A nanobody against a bacterial DUF309 protein

The target was a bacterial DUF309 domain-containing protein, or possibly a single domain of it, with this sequence: MLPDPWVERAWEIHRQLECLPVGTILKATVWLEERHRKAPHWKTAVAIALHYLVLAIREEGQAHADMIEEYLFRAVRWREAAILRLNEICPPTVRQGSGISCGH

The binder was a nanobody (VHH) of 124 residues, which began as: QVQLQESGGGLVQTGGSLRLSCKASGRISNFFRMAWSRQAPGKQREFVASIIIAFGFPYYSGSVKGRFTVSRDNAKETVYLQMNDLKPEDSAVYYCAADKMTPRIRPPGTFDYWGRGTQVTVSS

Predicted starting complex, target first:
């Protein structure tokens, strides 16, 4: 079930941050959302999506079903936003066909 | 109109295993999530497991965690529920459900589409 690269990355981050309380991760997520609102960027959107996935991983251990579903919904939405932003700056044909790395 | 069809139910002894399938008439990649719920006679329908389609991310109720596994097969447009170490209290009609991505928050356990259900009976 864990071949998805976003979920794999979220598990890595979860293990790295396991000493932090859930509330600290939530505050960081809110801060990133505000940063993205002021200056939208695909890297910020990726970070937000990954933080919501980490929050979902953490809440599964606490059996808060409605919170888990909400975090996963937000993770899906922010993944979509990240892809959209990346494609605006670096279209797939430019990334794949020329070997040129777009400015990130 | 999306249709969901469950299969794989039956009679099994305590400690046994069953695998339920839920085949969608359309692409499951169009759904936000798919889920399994169950209902025993005279009881309310209860959540069993769900999977967020985009991530393949599963979530389980406390009563089945560690025994049941939900998974997806996008090529077959199917979601599975592998049920191990079955107990008599797992006996129920099992329903497949799905919802589409929506901007609105929904009450827990509400879904856009429901299957007709498949009976699972676990004998002592």

The site on the target was mostly helical. Its hydrophobic residues included Trp6, Val7, Leu53, Ile57, Ile68, Leu72, Phe73 and Val76, and its charged residues included Glu60, Glu69, Glu70, Glu80, Arg77 and Arg79. The starting nanobody met this surface with all three binding loops, CDR1, CDR2 and CDR3. Residues are numbered sequentially along each chain, without an antibody numbering scheme.

None of these binders was made or assayed; both the structures and the effects on binding were predicted. Each mutant was built from, and compared with, the best design up to that point, called the baseline.

Consider F32L, in CDR1. Relative to the starting design, its predicted affinity was greatly lowered. The binder's Phe32 had rested against Leu72, Phe73 and Val76 of the target, whereas the mutant could not be placed reliably. Leucine is also hydrophobic, so the loss suggested that this patch needed the reach or flat face of a ring.

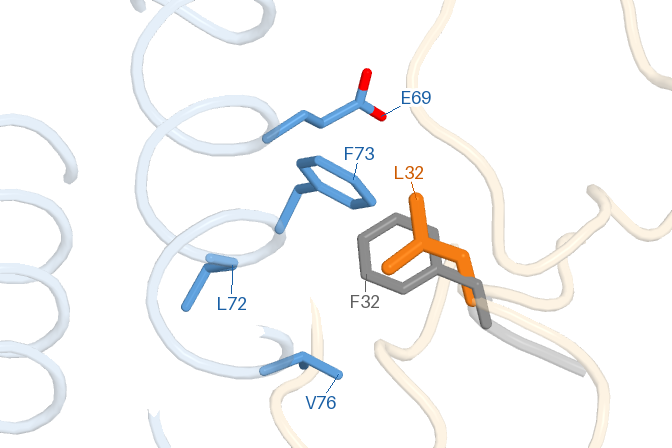
The F32L substitution beside target Glu69, Leu72, Phe73 and Val76, with the old side chain in gray, the new one in orange and target residues in blue. Here and below, any dashes link polar atoms that lie close in one sampled model; only those that persist from model to model count as bonds in the text.

The P103D mutant, altered in CDR3, showed improved predicted binding. Proline had only grazed the target's Phe73, but aspartate formed a salt bridge with its Arg77. Nearby, the binder's Met101 gained contact with Arg77, and its Ile105 with target Glu69 and Phe73. Charge pairing probably helped, as perhaps did freeing the loop from proline's constraint. This mutant became the baseline.

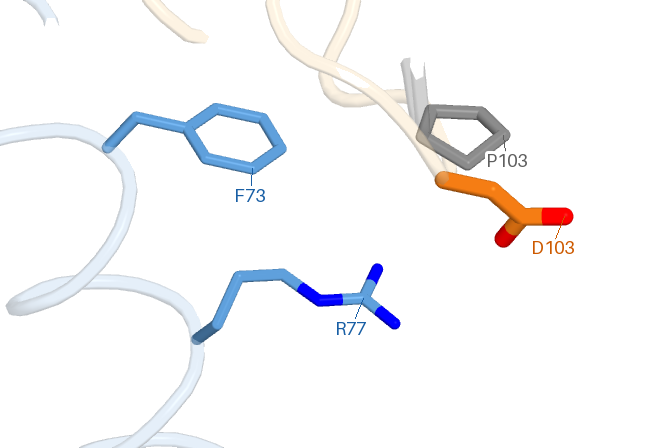
The P103D substitution with target Phe73 and Arg77.

In CDR2, F55H pushed predicted binding sharply downward. Phe55 had been seated among the target's Trp6, Val7, Leu53, Ala75, Val76 and Arg79, and with histidine no dependable complex emerged. The smaller, more polar ring was presumably a poor match for this largely nonpolar pocket.

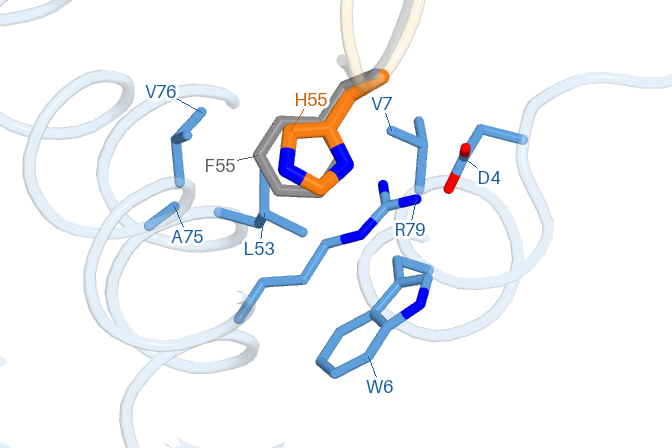
The F55H mutant laid onto the earlier design's pose, with target Asp4, Trp6, Val7, Leu53, Ala75, Val76 and Arg79.

The prediction for Y59F, also in CDR2, was that it weakened binding. In the baseline, Tyr59 lay against target Ala65, Ile68, Glu69 and Leu72 and made a hydrogen bond to Glu69. Phenylalanine lost that bond and the Ala65 contact. Elsewhere, the binder's Phe57 exchanged target Ala56 and Ile57 for Glu60 and Ile68, and its Phe32 left target Leu72. A new salt bridge from binder Arg72 to target Asp4 apparently did not make up for the missing hydroxyl and shifted packing.

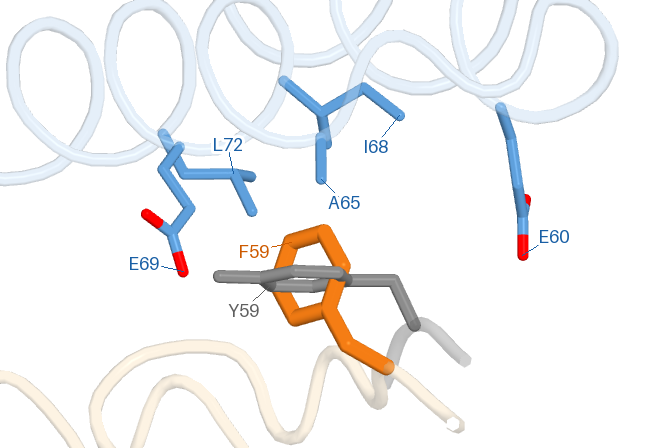
The Y59F substitution with target Glu60, Ala65, Ile68, Glu69 and Leu72.

With Y59D in place, the target was predicted to be engaged far worse than by the baseline. The packing and hydrogen bond of Tyr59 gave way to an uncertain binding mode. Aspartate removed the ring and would have brought a negative charge toward the target's Glu69, either of which could have been costly.

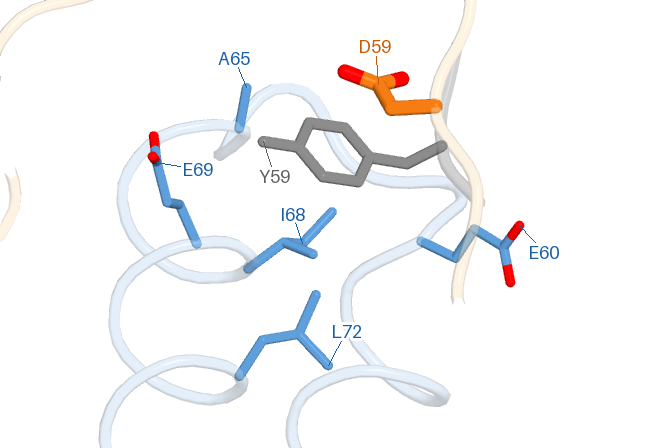
The Y59D substitution with target Glu60, Ala65, Ile68, Glu69 and Leu72.

The modelled grip of the F55D mutant loosened greatly. No reliable arrangement replaced the fit of Phe55 against the target's Trp6, Leu53 and their neighbors. Burying a carboxylate among nonpolar groups strips it of water at a high price, and this short side chain would also have left much of the pocket empty.

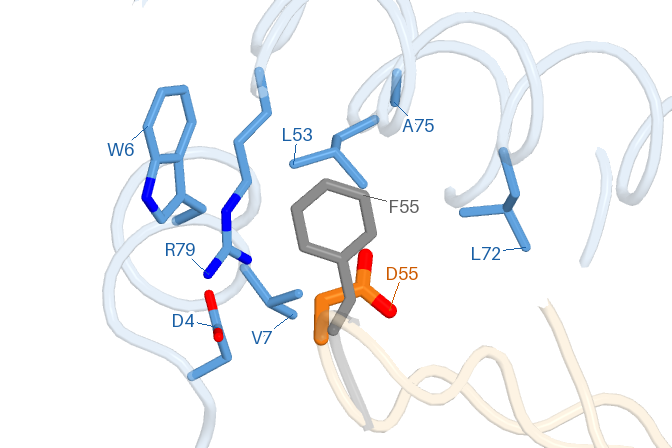
The F55D mutant laid onto the earlier design's pose, with target Asp4, Trp6, Val7, Leu53, Leu72, Ala75 and Arg79.

In the case of F32D, computed affinity fell far below the baseline. The CDR1 ring's contacts with target Leu72, Phe73 and Val76 disappeared, and the aspartate sat near the target's Glu80, a like charge. The binder's Ile105 also lost touch with target Glu69. Repulsion probably compounded the loss of aromatic packing.

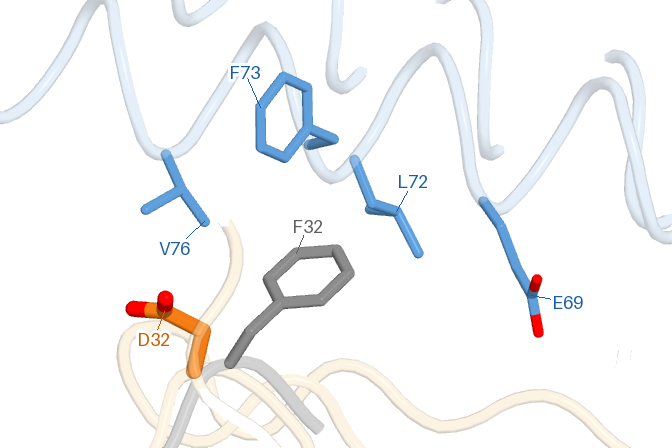
The F32D substitution with target Glu69, Leu72, Phe73 and Val76.

The F55N mutant showed greatly reduced predicted binding. Where phenylalanine had filled the pocket between the target's helices, asparagine yielded no well-defined complex. Because asparagine is neutral, charge alone seemed unlikely to explain the earlier result with aspartate. Both lacked a broad hydrophobic surface.

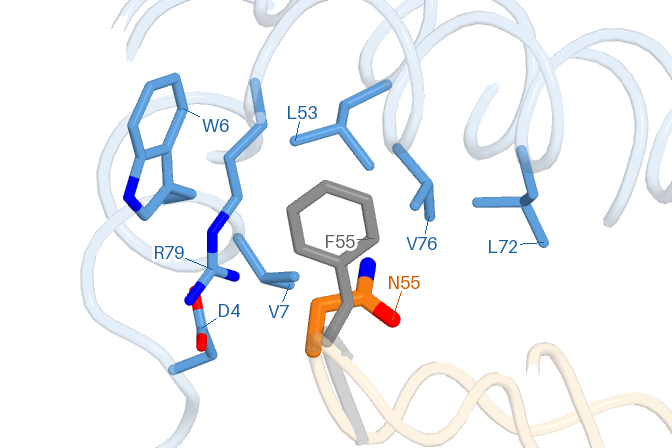
The F55N mutant laid onto the earlier design's pose, with target Asp4, Trp6, Val7, Leu53, Leu72, Val76 and Arg79.

F55W left predicted binding essentially where it was. Tryptophan kept all the partners of Phe55, reached the target's Leu72 as well, and made a hydrogen bond to that residue's backbone. The pocket thus appeared to accept a larger aromatic group, although the contacts did not explain why the additions brought no clear gain. The substitution was not carried forward.

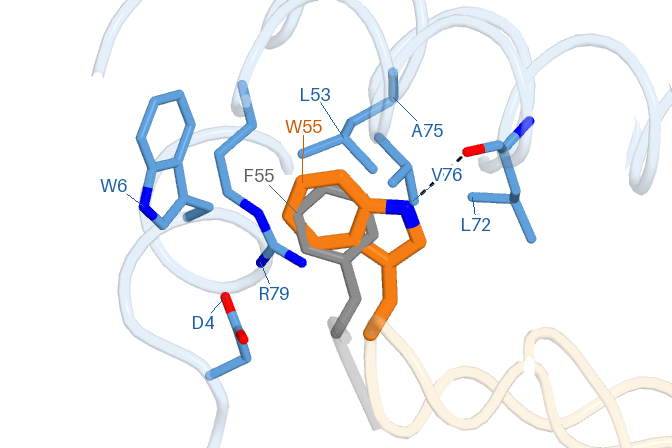
The F55W substitution with target Asp4, Trp6, Leu53, Leu72, Ala75, Val76 and Arg79.

R33Y, in CDR1, was expected to weaken binding severely. Arg33 had formed a salt bridge with the target's Glu69, and the tyrosine mutant had no trustworthy placement. Tyrosine can donate a hydrogen bond but carries no positive charge, which was probably what this acidic part of the site favored.

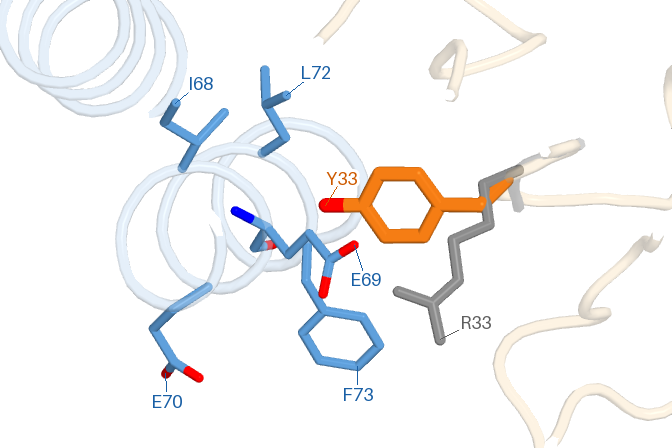
The R33Y mutant laid onto the earlier design's pose, with target Ile68, Glu69, Glu70, Leu72 and Phe73.

With I52L in CDR2, modelled engagement of the target was far poorer than in the baseline. Ile52 had leaned on the target's Leu72, while the position of the mutant remained unresolved. The two side chains differ only in branching, so shape may have mattered, but that modest contact did not account for so large an effect.

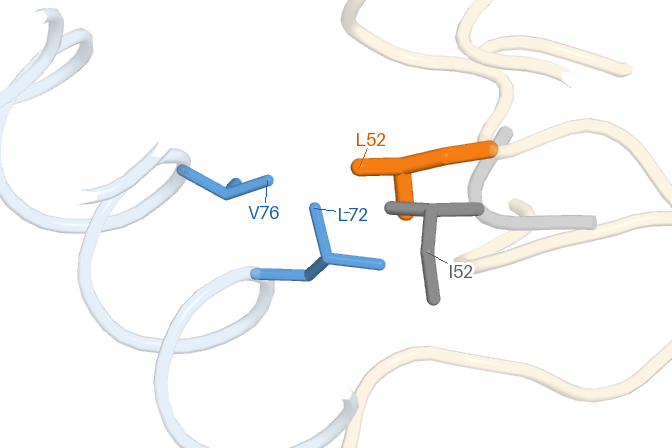
The I52L substitution with target Leu72 and Val76.

The predicted grip of the T102I mutant, changed in CDR3, loosened. Threonine and isoleucine both made a backbone hydrogen bond to the target's Arg77, so the contacts offered no explanation. A small polar side chain may simply have suited this point in the loop better than a hydrophobic one.

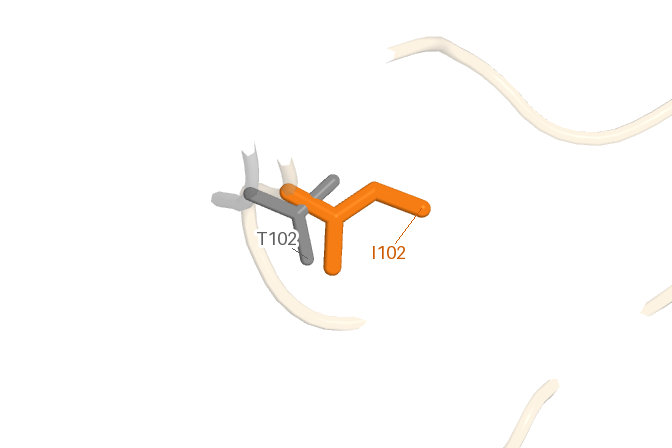
The T102I substitution, with no target residue near enough to be drawn.

Consider F55Q, whose computed affinity was much lower than that of the baseline. The contacts of Phe55 with target Val7, Leu53, Val76 and the rest of the pocket had no credible counterpart in the mutant. Glutamine reaches farther than asparagine, but a flexible polar amide apparently could not stand in for a ring.

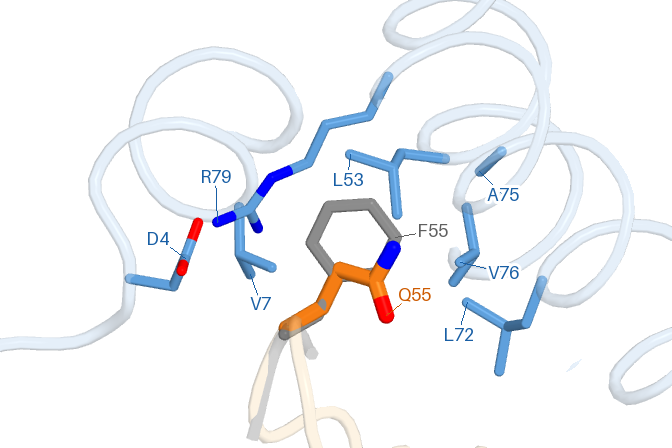
The F55Q mutant laid onto the earlier design's pose, with target Asp4, Val7, Leu53, Leu72, Ala75, Val76 and Arg79.

The F57N mutant, in CDR2, showed a large reduction in predicted binding. Phe57 had spanned the target's Val7, Ala56, Ile57 and Leu72, and without it the nanobody could not be positioned with any certainty. Those side chains are all hydrocarbon and would have offered an amide no hydrogen-bonding partner.

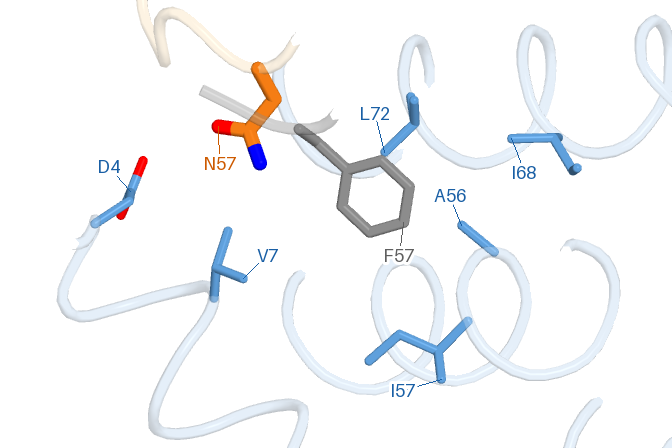
The F57N substitution with target Asp4, Val7, Ala56, Ile57, Ile68 and Leu72.

T102L moved computed binding downward. The backbone hydrogen bond to target Arg77 was lost, and leucine merely brushed that residue and Phe73. The binder's neighboring Met101 also came away from both, suggesting that the substitution disturbed the seating of CDR3.

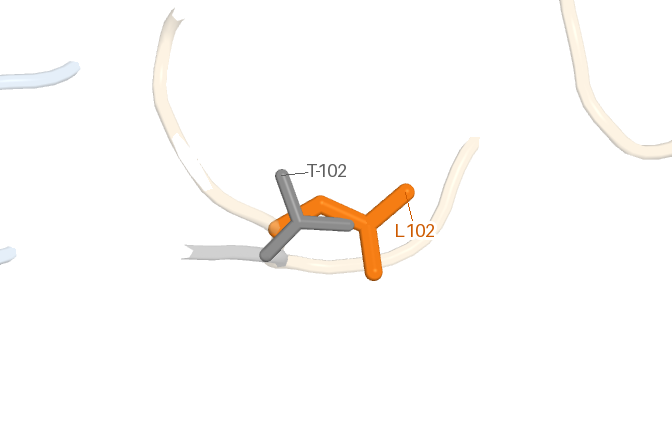
The T102L substitution, with no target residue close enough to appear.

T102W was predicted to weaken binding. Despite its size, tryptophan made only glancing contact with target Phe73 and Arg77. Threonine's backbone hydrogen bond to Arg77 was gone, as was the contact between binder Met101 and Phe73. Added hydrophobic bulk again seemed to find little to rest against here.

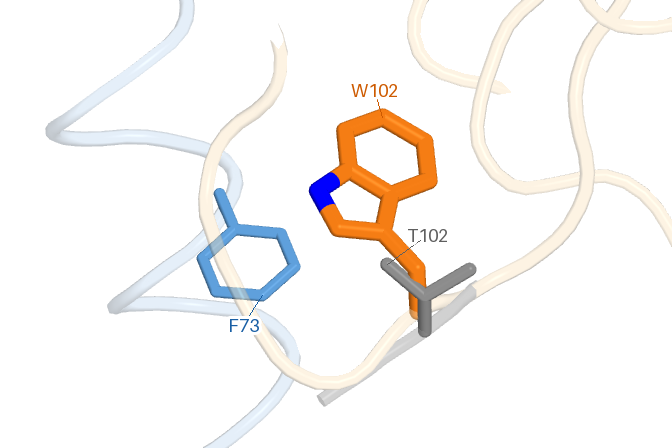
The T102W substitution with target Phe73.

With F55Y in place, the target was engaged better in the model than by the baseline. Tyrosine preserved the contacts with target Trp6, Val7, Leu53, Ala75, Val76 and Arg79 and added a hydrogen bond to the backbone of Ala75. Its advantage probably lay in supplying a satisfied polar group while keeping the shape of the phenylalanine ring. F55Y joined P103D in the baseline.

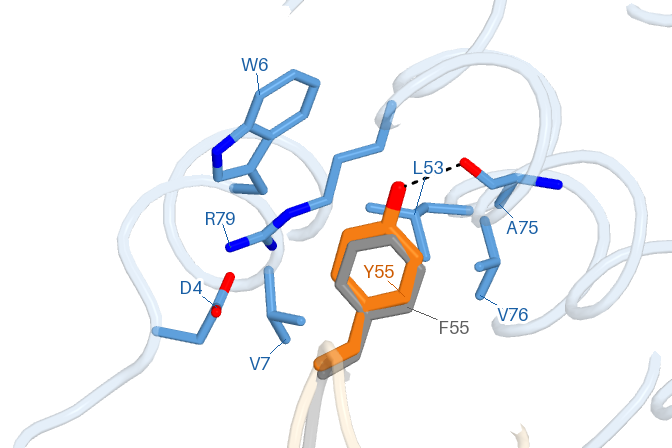
The F55Y substitution with target Asp4, Trp6, Val7, Leu53, Ala75, Val76 and Arg79.

The computed grip of the I105L mutant, altered in CDR3, tightened. Isoleucine had lain against the target's Glu69 and Phe73, and leucine kept both while extending to Glu70. Branching farther from the backbone may have let it cover more of the nonpolar stems of these glutamates. The substitution was retained.

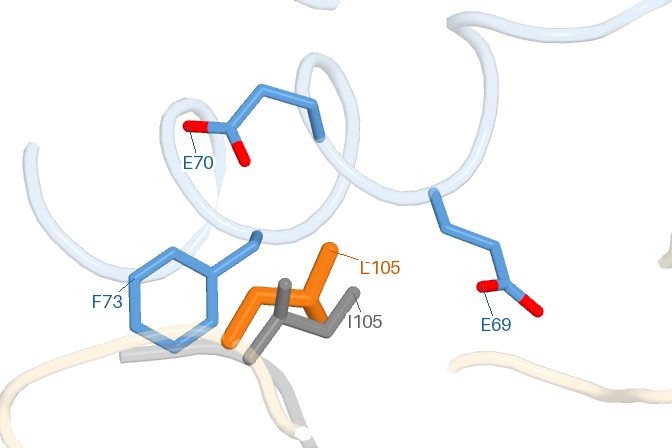
The I105L substitution with target Glu69, Glu70 and Phe73.

The best design overall combined F55Y, P103D and I105L. It was predicted to bind far better than the starting nanobody, and its interface was modelled with confidence. Its sequence was: QVQLQESGGGLVQTGGSLRLSCKASGRISNFFRMAWSRQAPGKQREFVASIIIAYGFPYYSGSVKGRFTVSRDNAKETVYLQMNDLKPEDSAVYYCAADKMTDRLRPPGTFDYWGRGTQVTVSS

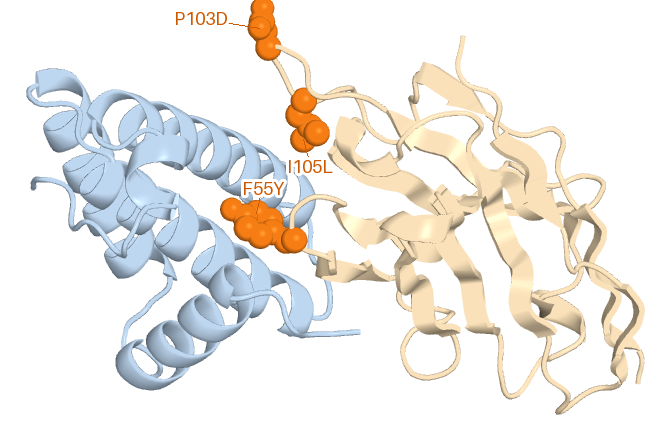
The whole final complex, with the target in pale blue, the binder in pale orange and the side chains changed by F55Y, P103D and I105L as orange spheres.

Taken together, the predictions favored a binder that laid aromatic rings on the target's hydrophobic helical surface. Binder position 55 needed a large, mostly nonpolar ring, with tyrosine best and phenylalanine and tryptophan about equal. Phenylalanine was preferred at 32 and 57, and isoleucine at 52, over the alternatives tried. Met101 covered target Phe73, Val76 and Arg77, although it was never varied. Leucine was favored over isoleucine at 105, the reverse of position 52, so the choice between isomers depended on the setting.

Around that core, the predictions favored polar partners for the target's charges: binder Arg33 and Tyr59 for Glu69, and binder Thr102, through its backbone, for Arg77. Aspartate was preferred to proline at 103, though the salt bridge it first made with Arg77 was not among the contacts of the final model. In that model the binder's framework residue Lys65, also never varied, paired with target Glu60. The changes to avoid were smaller polar or aliphatic residues in place of the rings, acidic side chains near target Glu69 or Glu80, loss of the positive charge at 33 or the hydroxyl at 59, and hydrophobic bulk at 102.